The target is the nitrite reductase (NADH) small subunit/3-phenylpropionate/trans-cinnamate dioxygenase ferredoxin subunit from Sphingobacterium.

Target sequence: MEWHKVPVKIDESRNYVKALHVAGKKLCLISENGVISVTSSRCPHAGADLTKGWCEGGKLICPFHRHRFNIETGAGDEQQHNYIRVYPLKKENGDYYIGIDKSLWNKIFG

Starting nanobody (VHH), numbered sequentially along the chain: QVQLVESGGGSVQPGESLRLSCQASGRFSSIIFMAWYRQAPGKQRELVARIFDDGIIEYGDSAWGRFTISRDNTRNTVYLQMTSLNVEDTAVYYCNGVLTEIYDEETNYQYWGRGTQVTVSS

Computed backbone of the complex, before any changes:
């Protein structure tokens, strides 16, 4: 587990979904009702860009096919049979850090 | 700052119609969607209707067949035309939207209006 500083100030007071670029990855940053989550940015159904979506009731909503993913677990709704990755977060001294595992994939491709 | 302002609420009798309006104002670059939600006393807030920037419309279960959402792009305004109203439609109706601000086009911010009361009583 490598911890990477989130390179932007996170506003916990507003609800939003945005792109987050960190450690050479494009990720999805979500703020909903004071809860901050970071997920993978591609919808597993058809590869849609989740950073163009929105959050509702603790679910990240894909903009094109409206697949729904729990922002704490990454689990898709039951009939979707899919999930997205949720990245570990920690806050230290007012800064956020994202936990990224070194995988064989990352070591080989990038 | 972006604001959503509702108008058109009021008291009506069962079977009557009412038109709600919501105007988006402030410095924004794009609208992802605008929507109407409602909340009756003691109930959870529920979707009534949503209109996306490409014109796709989504209706909630309670509104289907009786309510119509529409948009005036030149005034950044959405409307909710409600017909055949009954007492169960009594609620506060909230405008909701997801928009990007002019200086932060990579962020989809969510906004809520303050709500407008609709009361249906005989």
């Amino acid at each position: 587990m490598e911890w990477h500083k989130v390179p932007v100030k996170i506003d916990e007071s507003r609800n939003y979904v945005k792109a987050l670029h960190v450690a050479g990855k494009k990720l999805c940053l979500i703020s909903e009702n004071g809860v901050i989550s970071v997920t993978s940015s591609r919808c597993p159904h058809a590869g849609a860009d989740l950073t163009k979506g929105w959050c509702e009731g603790g679910k990240l909503i894909c903009p094109f096919h409206r697949h729904r993913f729990n922002i704490e677990t990454g689990a898709g709704d039951e009939q979707q049979h899919n999930y997205i990755r949720v990245y570990p977060l920690k806050k230290e001294n007012g800064d956020y850090y994202i936990g990224i595992d070194k995988s064989l994939w990352n070591k080989i491709f990038g | 700052q972006v604001q959503l302002v509702e108008s058109g609420g009021g008291s009506v009798q069962p079977g009557e119609s009412l038109r709600l309006s919501c105007q988006a104002s402030g410095r924004f670059s794009s609208i992802i969607f605008m929507a109407w939600y409602r909340q009756a006393p003691g109930k959870q807030r529920e979707l009534v209707a949503r209109i996306f920037d490409d014109g796709i419309i989504e209706y909630g279960d309670s509104a289907w067949g009786r309510f119509t959402i529409s948009r005036d792009n030149t005034r950044n305004t959405v409307y909710l035309q409600m017909t055949s109203l009954n007492v169960e439609d009594t609620a506060v109706y909230y405008c909701n939207g997801v928009l990007t601000e002019i200086y932060d086009e990579e962020t989809n911010y969510q906004y809520w209006g303050r709500g407008t009361q609709v009361t249906v009583s005989s």

All the structures and binding effects here are computed predictions, not measurements.

The first round makes N108R in the binder's CDR3. N108 has a backbone-to-backbone hydrogen bond with target V17 and also hydrogen-bonds to the backbone of T51, K52 and G53. Relative to the start, N108R is predicted to be beneficial for binding, and it becomes the running best. Arginine keeps the V17 bond and trades the others for packing against K52. That puts like charges close together, so the contacts alone don't explain the gain.

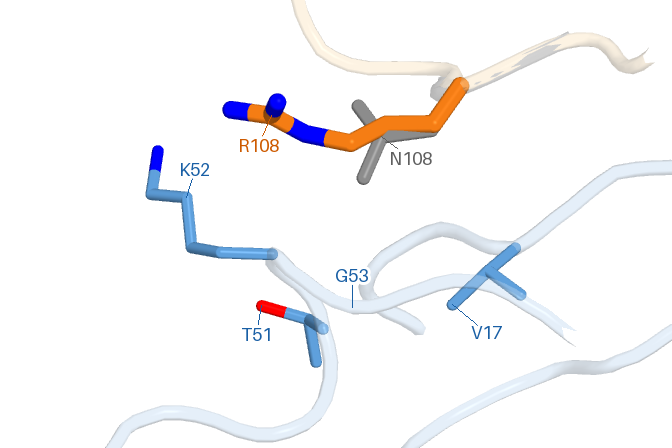
N108R with target V17, T51, K52 and G53, showing the old side chain in gray, the new one in orange and target residues in blue. In every panel, a dashed line is a polar contact in that particular model; the description keeps to bonds found in a majority of the models.

Next is R50L in CDR2, where the arginine forms a salt bridge with target E56. The variant is modelled as affinity-reducing, so R50 stays. Leucine only grazes target W54, and the hydrogen bond from binder framework residue Y37 to E56 disappears too. A short, nonpolar side chain probably cannot engage this patch well.

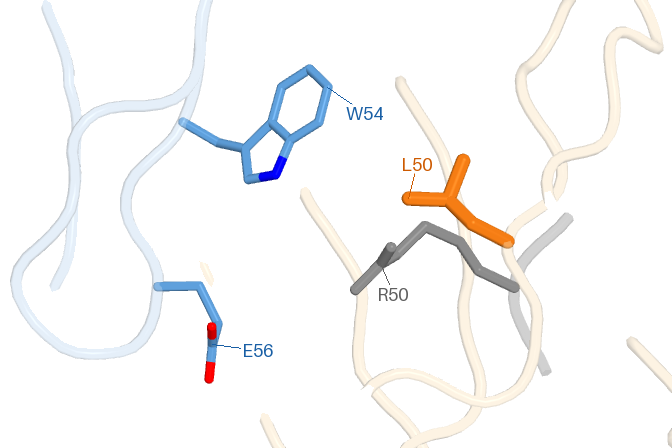
R50L beside target W54 and E56.

F33D/R50F changes that same arginine along with CDR1's F33, which rests against target W54. If we introduce this pair, we can expect much looser binding, and it is dropped. No reliable bound arrangement emerges, so there are no new contacts to read. Putting a carboxylate against a tryptophan ring is plausibly costly, but the two mutations can't be judged separately.

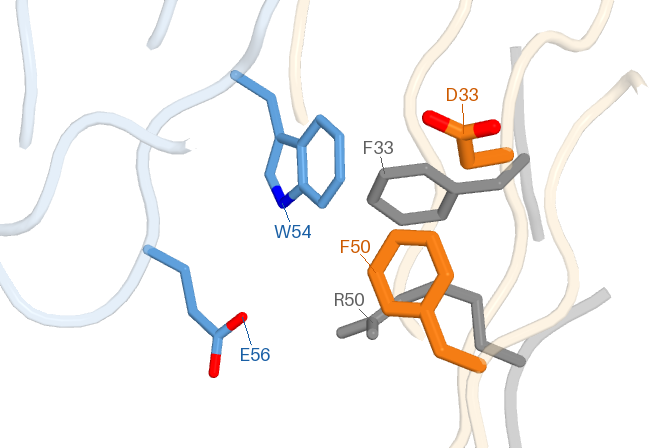
F33D/R50F with target W54 and E56.

T107D replaces a CDR3 threonine that lies against target Y16 and K18. Should the binder carry it, predicted affinity falls sharply, so T107 is retained. Aspartate still contacts K18 and even forms a salt bridge with it, but the Y16 packing is gone. The ion pair likely fails to repay that loss and the cost of stripping water from a carboxylate.

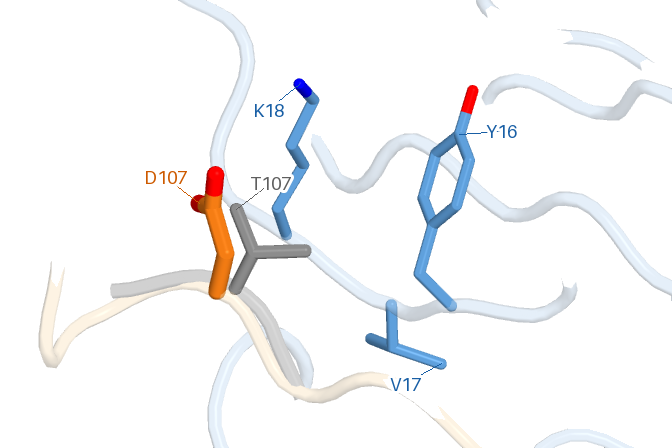
T107D with target Y16, V17 and K18.

In CDR2, I56R changes a residue that has no consistent contact with the target. Following I56R, the modelled complex shows improved binding, and the running best becomes N108R/I56R. The new arginine sits near target R66. Two positive charges would ordinarily repel, so the reason for the improvement isn't evident from the contacts.

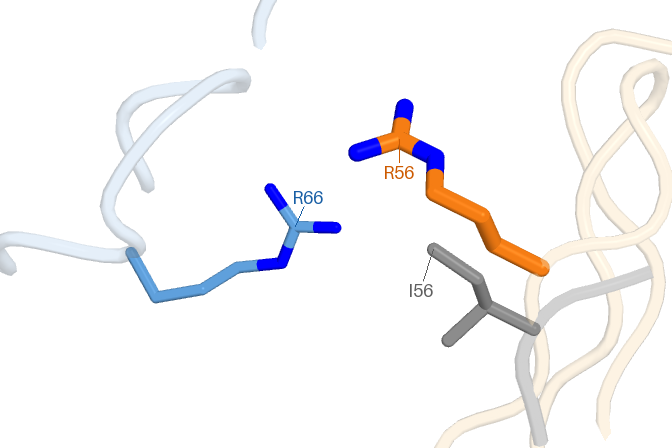
I56R beside target R66.

E106D shortens a CDR3 glutamate that only brushes target V17 and K18. Looking at E106D, the predicted verdict is neutral, and the running best is unchanged. Aspartate makes similarly faint contact with V17, K18 and now A19. Keeping the same charge at the edge of the interface presumably changes little.

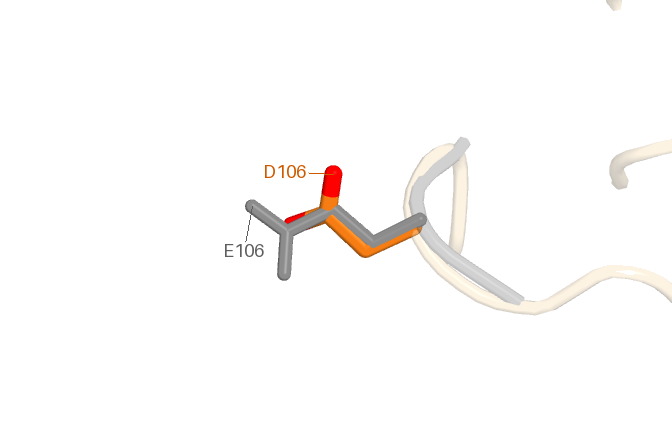
E106D, with no target residue near enough to draw.

E106Y/R108N puts a ring at that lightly touching position and restores the asparagine at 108, where arginine lies against target K52. Relative to the running best, the pair is predicted to be strongly detrimental, and it is discarded. Y106 just skims target V17, K18 and A19. N108 regains its bonds to the T51, K52 and G53 backbone, and binder V98 picks up packing on W54. The first round suggests that the reversion contributes to the loss, though the tyrosine's share is unknown.

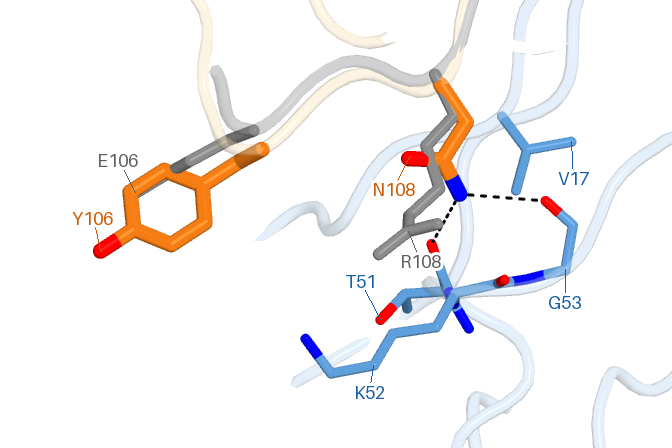
E106Y/R108N with target V17, T51, K52 and G53.

The next round makes L99F/E106D, both in CDR3. L99 has no persistent target contact, while E106 brushes V17 and K18. The variant is computed to be affinity-enhancing, and both mutations join the running best. F99 still makes no stable contact, and D106 remains marginal. Elsewhere, binder Q1 settles against target R14, and binder R50 loses its E56 salt bridge and sits near target R66. Since E106D alone looks neutral, L99F or the combination may act indirectly, perhaps by shaping the loop.

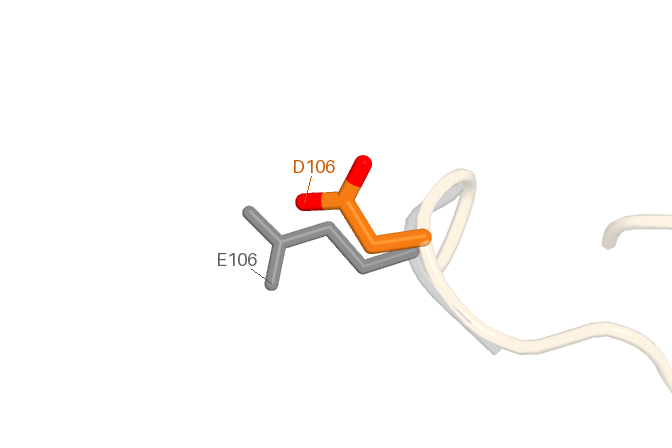
The E106D mutation of this round, with no target residue close enough to show.

F33L/T107F alters two packing positions, F33 on target W54 and T107 on target Y16 and K18. If we introduce both, the prediction is looser binding, so neither is kept. The new side chains touch the same partners. Binder F52 gains contact with target R66 and binder D106 forms a salt bridge with K18, while Q1 leaves R14. The fit may be poorer despite the preserved partners, but either mutation could be responsible.

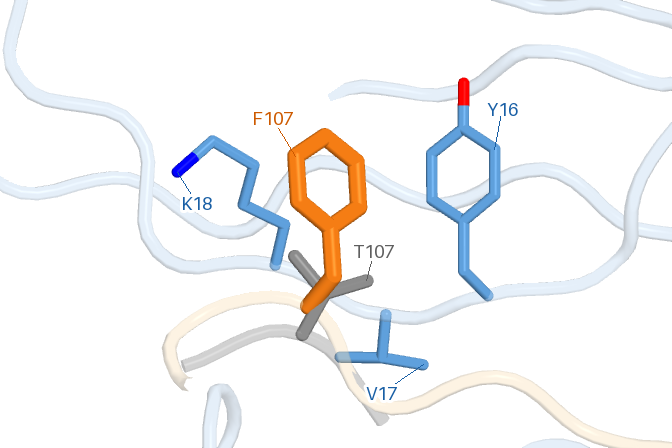
The T107F mutation of this round, with target Y16, V17 and K18.

R50T comes next, with R50 now lying against target W54 and close to R66. Should the binder carry threonine here, its affinity is expected to fall, and the running best stands. T50 has no lasting contact with the target, although binder V98 gains packing on W54. As with leucine, the likely problem is reach. The E56 salt bridge is already absent from the running best, so its loss can't be the explanation.

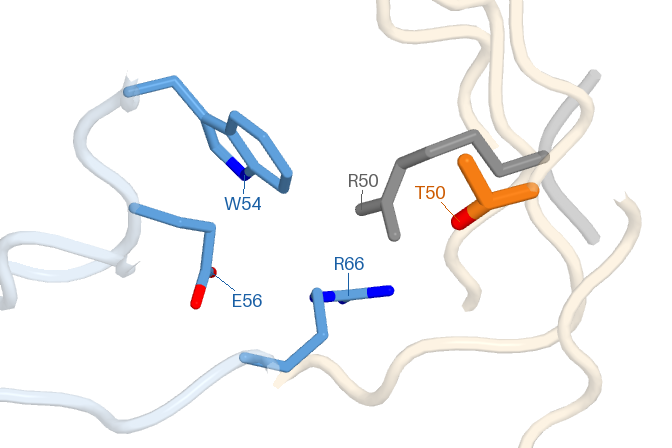
R50T with target W54, E56 and R66.

F33I/Y109D replaces two aromatics, F33 on target W54 and CDR3's Y109 on target R14 and Y16. Following these mutations, the complex shows severely impaired binding in the prediction, and the pair is set aside. I33 still touches W54, while D109 exchanges the tyrosine's packing for a salt bridge with R14. Binder Q1 and Y111 both lose their contacts with R14. Binder R50 regains its E56 bridge, and F52 and E58 meet target R66. These gains apparently don't make up for the lost aromatic surface, though the cost can't be divided between the two sites.

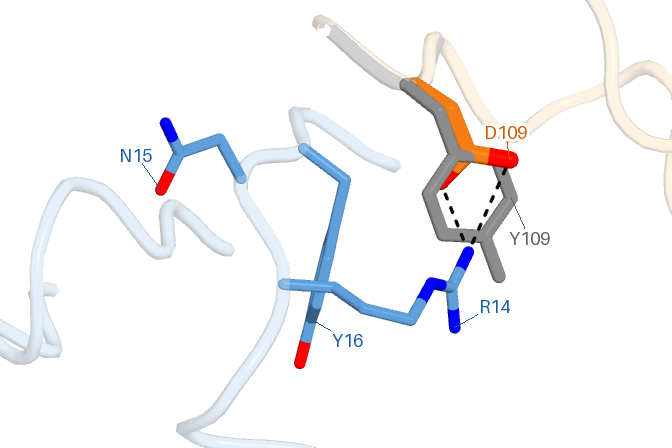
The Y109D mutation of this round, with target R14, N15 and Y16.

Y109L changes only the tyrosine that rests on target R14 and Y16. For this mutation the computed binding verdict is unfavorable, so Y109 stays. Leucine touches both residues, and binder D104 gains a salt bridge with target K18, but R14 again loses its Q1 packing and its Y111 hydrogen bond. A flat ring may hold R14 in place for its other partners better than a branched side chain does.

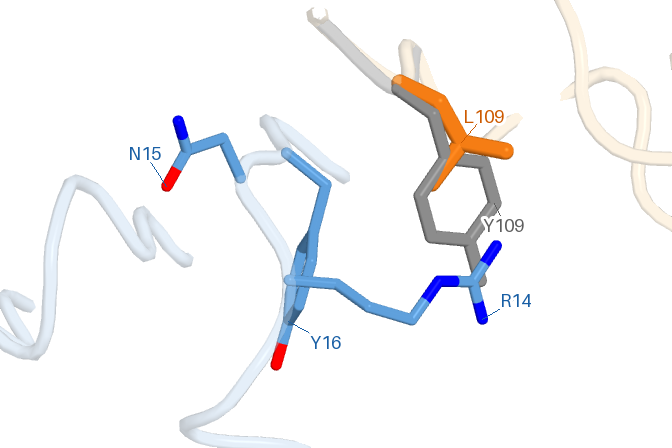
Y109L with target R14, N15 and Y16.

Y109F removes just the hydroxyl from the same ring against R14 and Y16. It is predicted to be neutral relative to the running best and isn't adopted. Phenylalanine preserves the packing on both residues, with no changes elsewhere. Together with the leucine result, this suggests that the aromatic ring matters and the hydroxyl is dispensable.

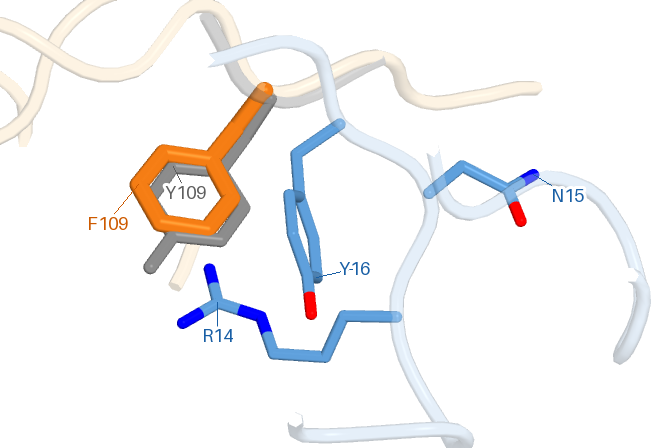
Y109F with target R14, N15 and Y16.

Back in CDR2, R50Y replaces the arginine that contacts target W54 near R66. The variant is modelled as affinity-neutral, so the running best keeps R50. Tyrosine both packs against W54 and hydrogen-bonds to it. Target E56 loses its bond to binder Y37 but gains a salt bridge with binder R45, while binder F52 and V98 gain contacts with R66 and W54, respectively. Position 50 seems to need a side chain long enough to engage W54, perhaps with a polar tip, more than it needs a charge.

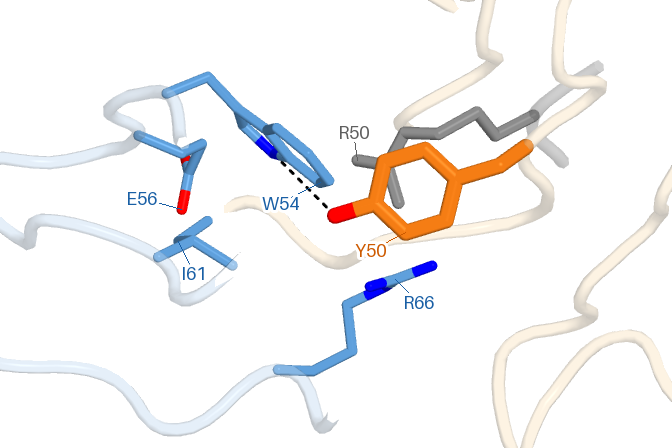
R50Y with target W54, E56, I61 and R66.

R108E reverses the charge of the CDR3 residue that lies along target K52 and bonds to the V17 backbone. If we introduce it, we see far looser predicted binding, and R108 is retained. Glutamate keeps both contacts but forms no salt bridge with K52, and binder Y37 loses its hydrogen bond to E56. The contacts don't fully explain so large a drop. A nearby lysine is evidently no guarantee that an acidic residue will help.

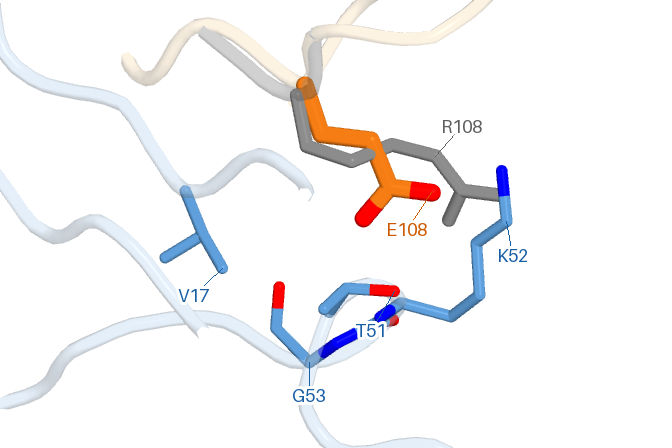
R108E with target V17, T51, K52 and G53.

F33K puts a flexible, charged side chain in place of the CDR1 ring on target W54. Should the binder carry it, computed affinity falls, so F33 stays. Lysine still lies against W54. Binder F52 gains contact with R66 and V98 with W54, while Q1 comes off R14. A lysine chain probably offers the tryptophan a less complementary surface than a rigid phenyl ring.

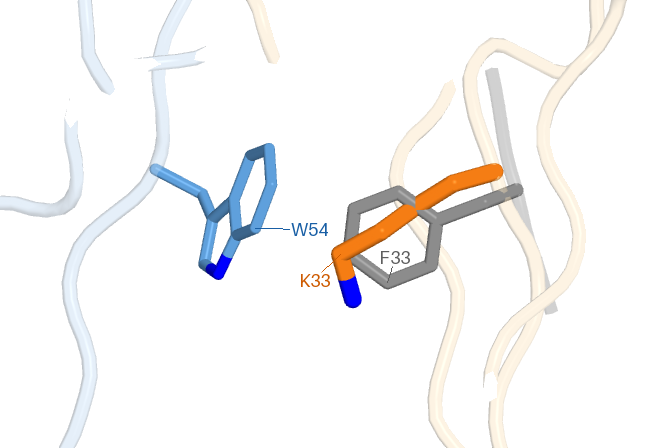
F33K beside target W54.

F52G/R108Y removes a CDR2 ring that contacts target W54 and swaps the arginine on target K52 for tyrosine. Following this pair, the modelled complex shows impaired binding, and neither mutation is carried forward. G52 has no dependable target contact, whereas Y108 keeps the V17 backbone bond and the K52 packing. Losing cover over W54 is a plausible cause, but the change at 108 could also contribute.

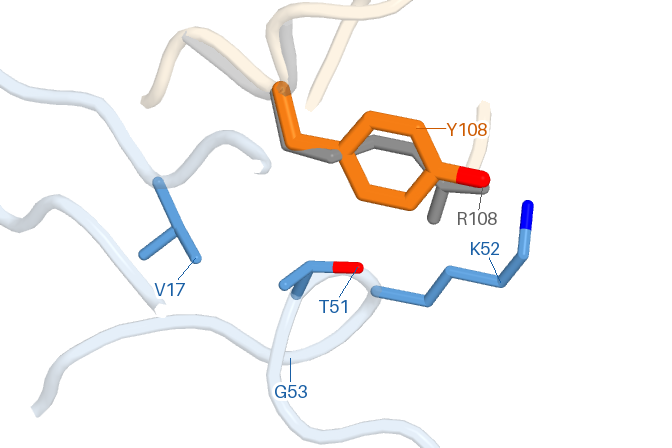
The R108Y mutation of this round, with target V17, T51, K52 and G53.

The best design overall is I56R/L99F/E106D/N108R. It is predicted to bind far better than the starting nanobody, and its interface is modelled with confidence.

Final sequence: QVQLVESGGGSVQPGESLRLSCQASGRFSSIIFMAWYRQAPGKQRELVARIFDDGRIEYGDSAWGRFTISRDNTRNTVYLQMTSLNVEDTAVYYCNGVFTEIYDEDTRYQYWGRGTQVTVSS

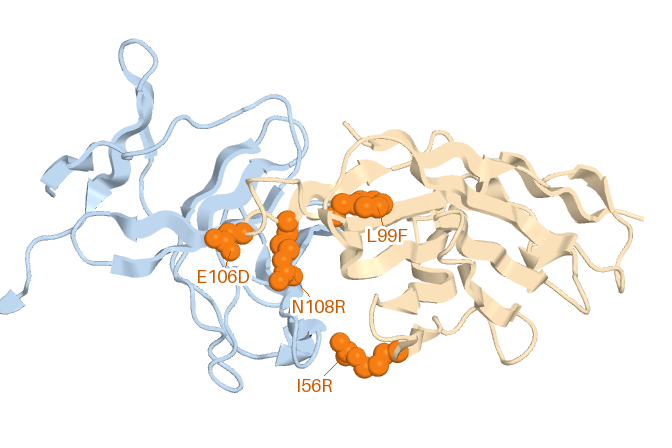
The whole final complex, with the target in pale blue, the binder in pale orange and the side chains that differ from the start as orange spheres.

For this target, the predictions favor large side chains around its W54. That means phenylalanine at binder position 33, arginine or tyrosine at 50, and probably phenylalanine at 52, although that residue is only changed as part of a pair. At target R14, Y16 and K18, they favor an aromatic ring at 109, either tyrosine or phenylalanine, and threonine at 107. They also prefer arginine at 108 and 56, despite the positive target residues nearby, and L99F together with E106D, for reasons the contacts leave open.

A polar network completes the modelled interface. The backbones of binder R108 and Q110 pair with target V17 and N15, and Q110 also bonds to the C55 backbone. Binder E101 and Y111 hold target R14, binder Y37 bonds to E56, and binder E58 forms a salt bridge with R66. Of these binder positions only 108 is varied, so preserving the others is a reasonable but untested default.

The predictions disfavor short side chains at 50, lysine at 33, a nonaromatic residue at 109, and especially acidic residues at 107 or 108. On this surface they favor keeping well-fitted packing over trading it for an opposite charge beside a target lysine or arginine.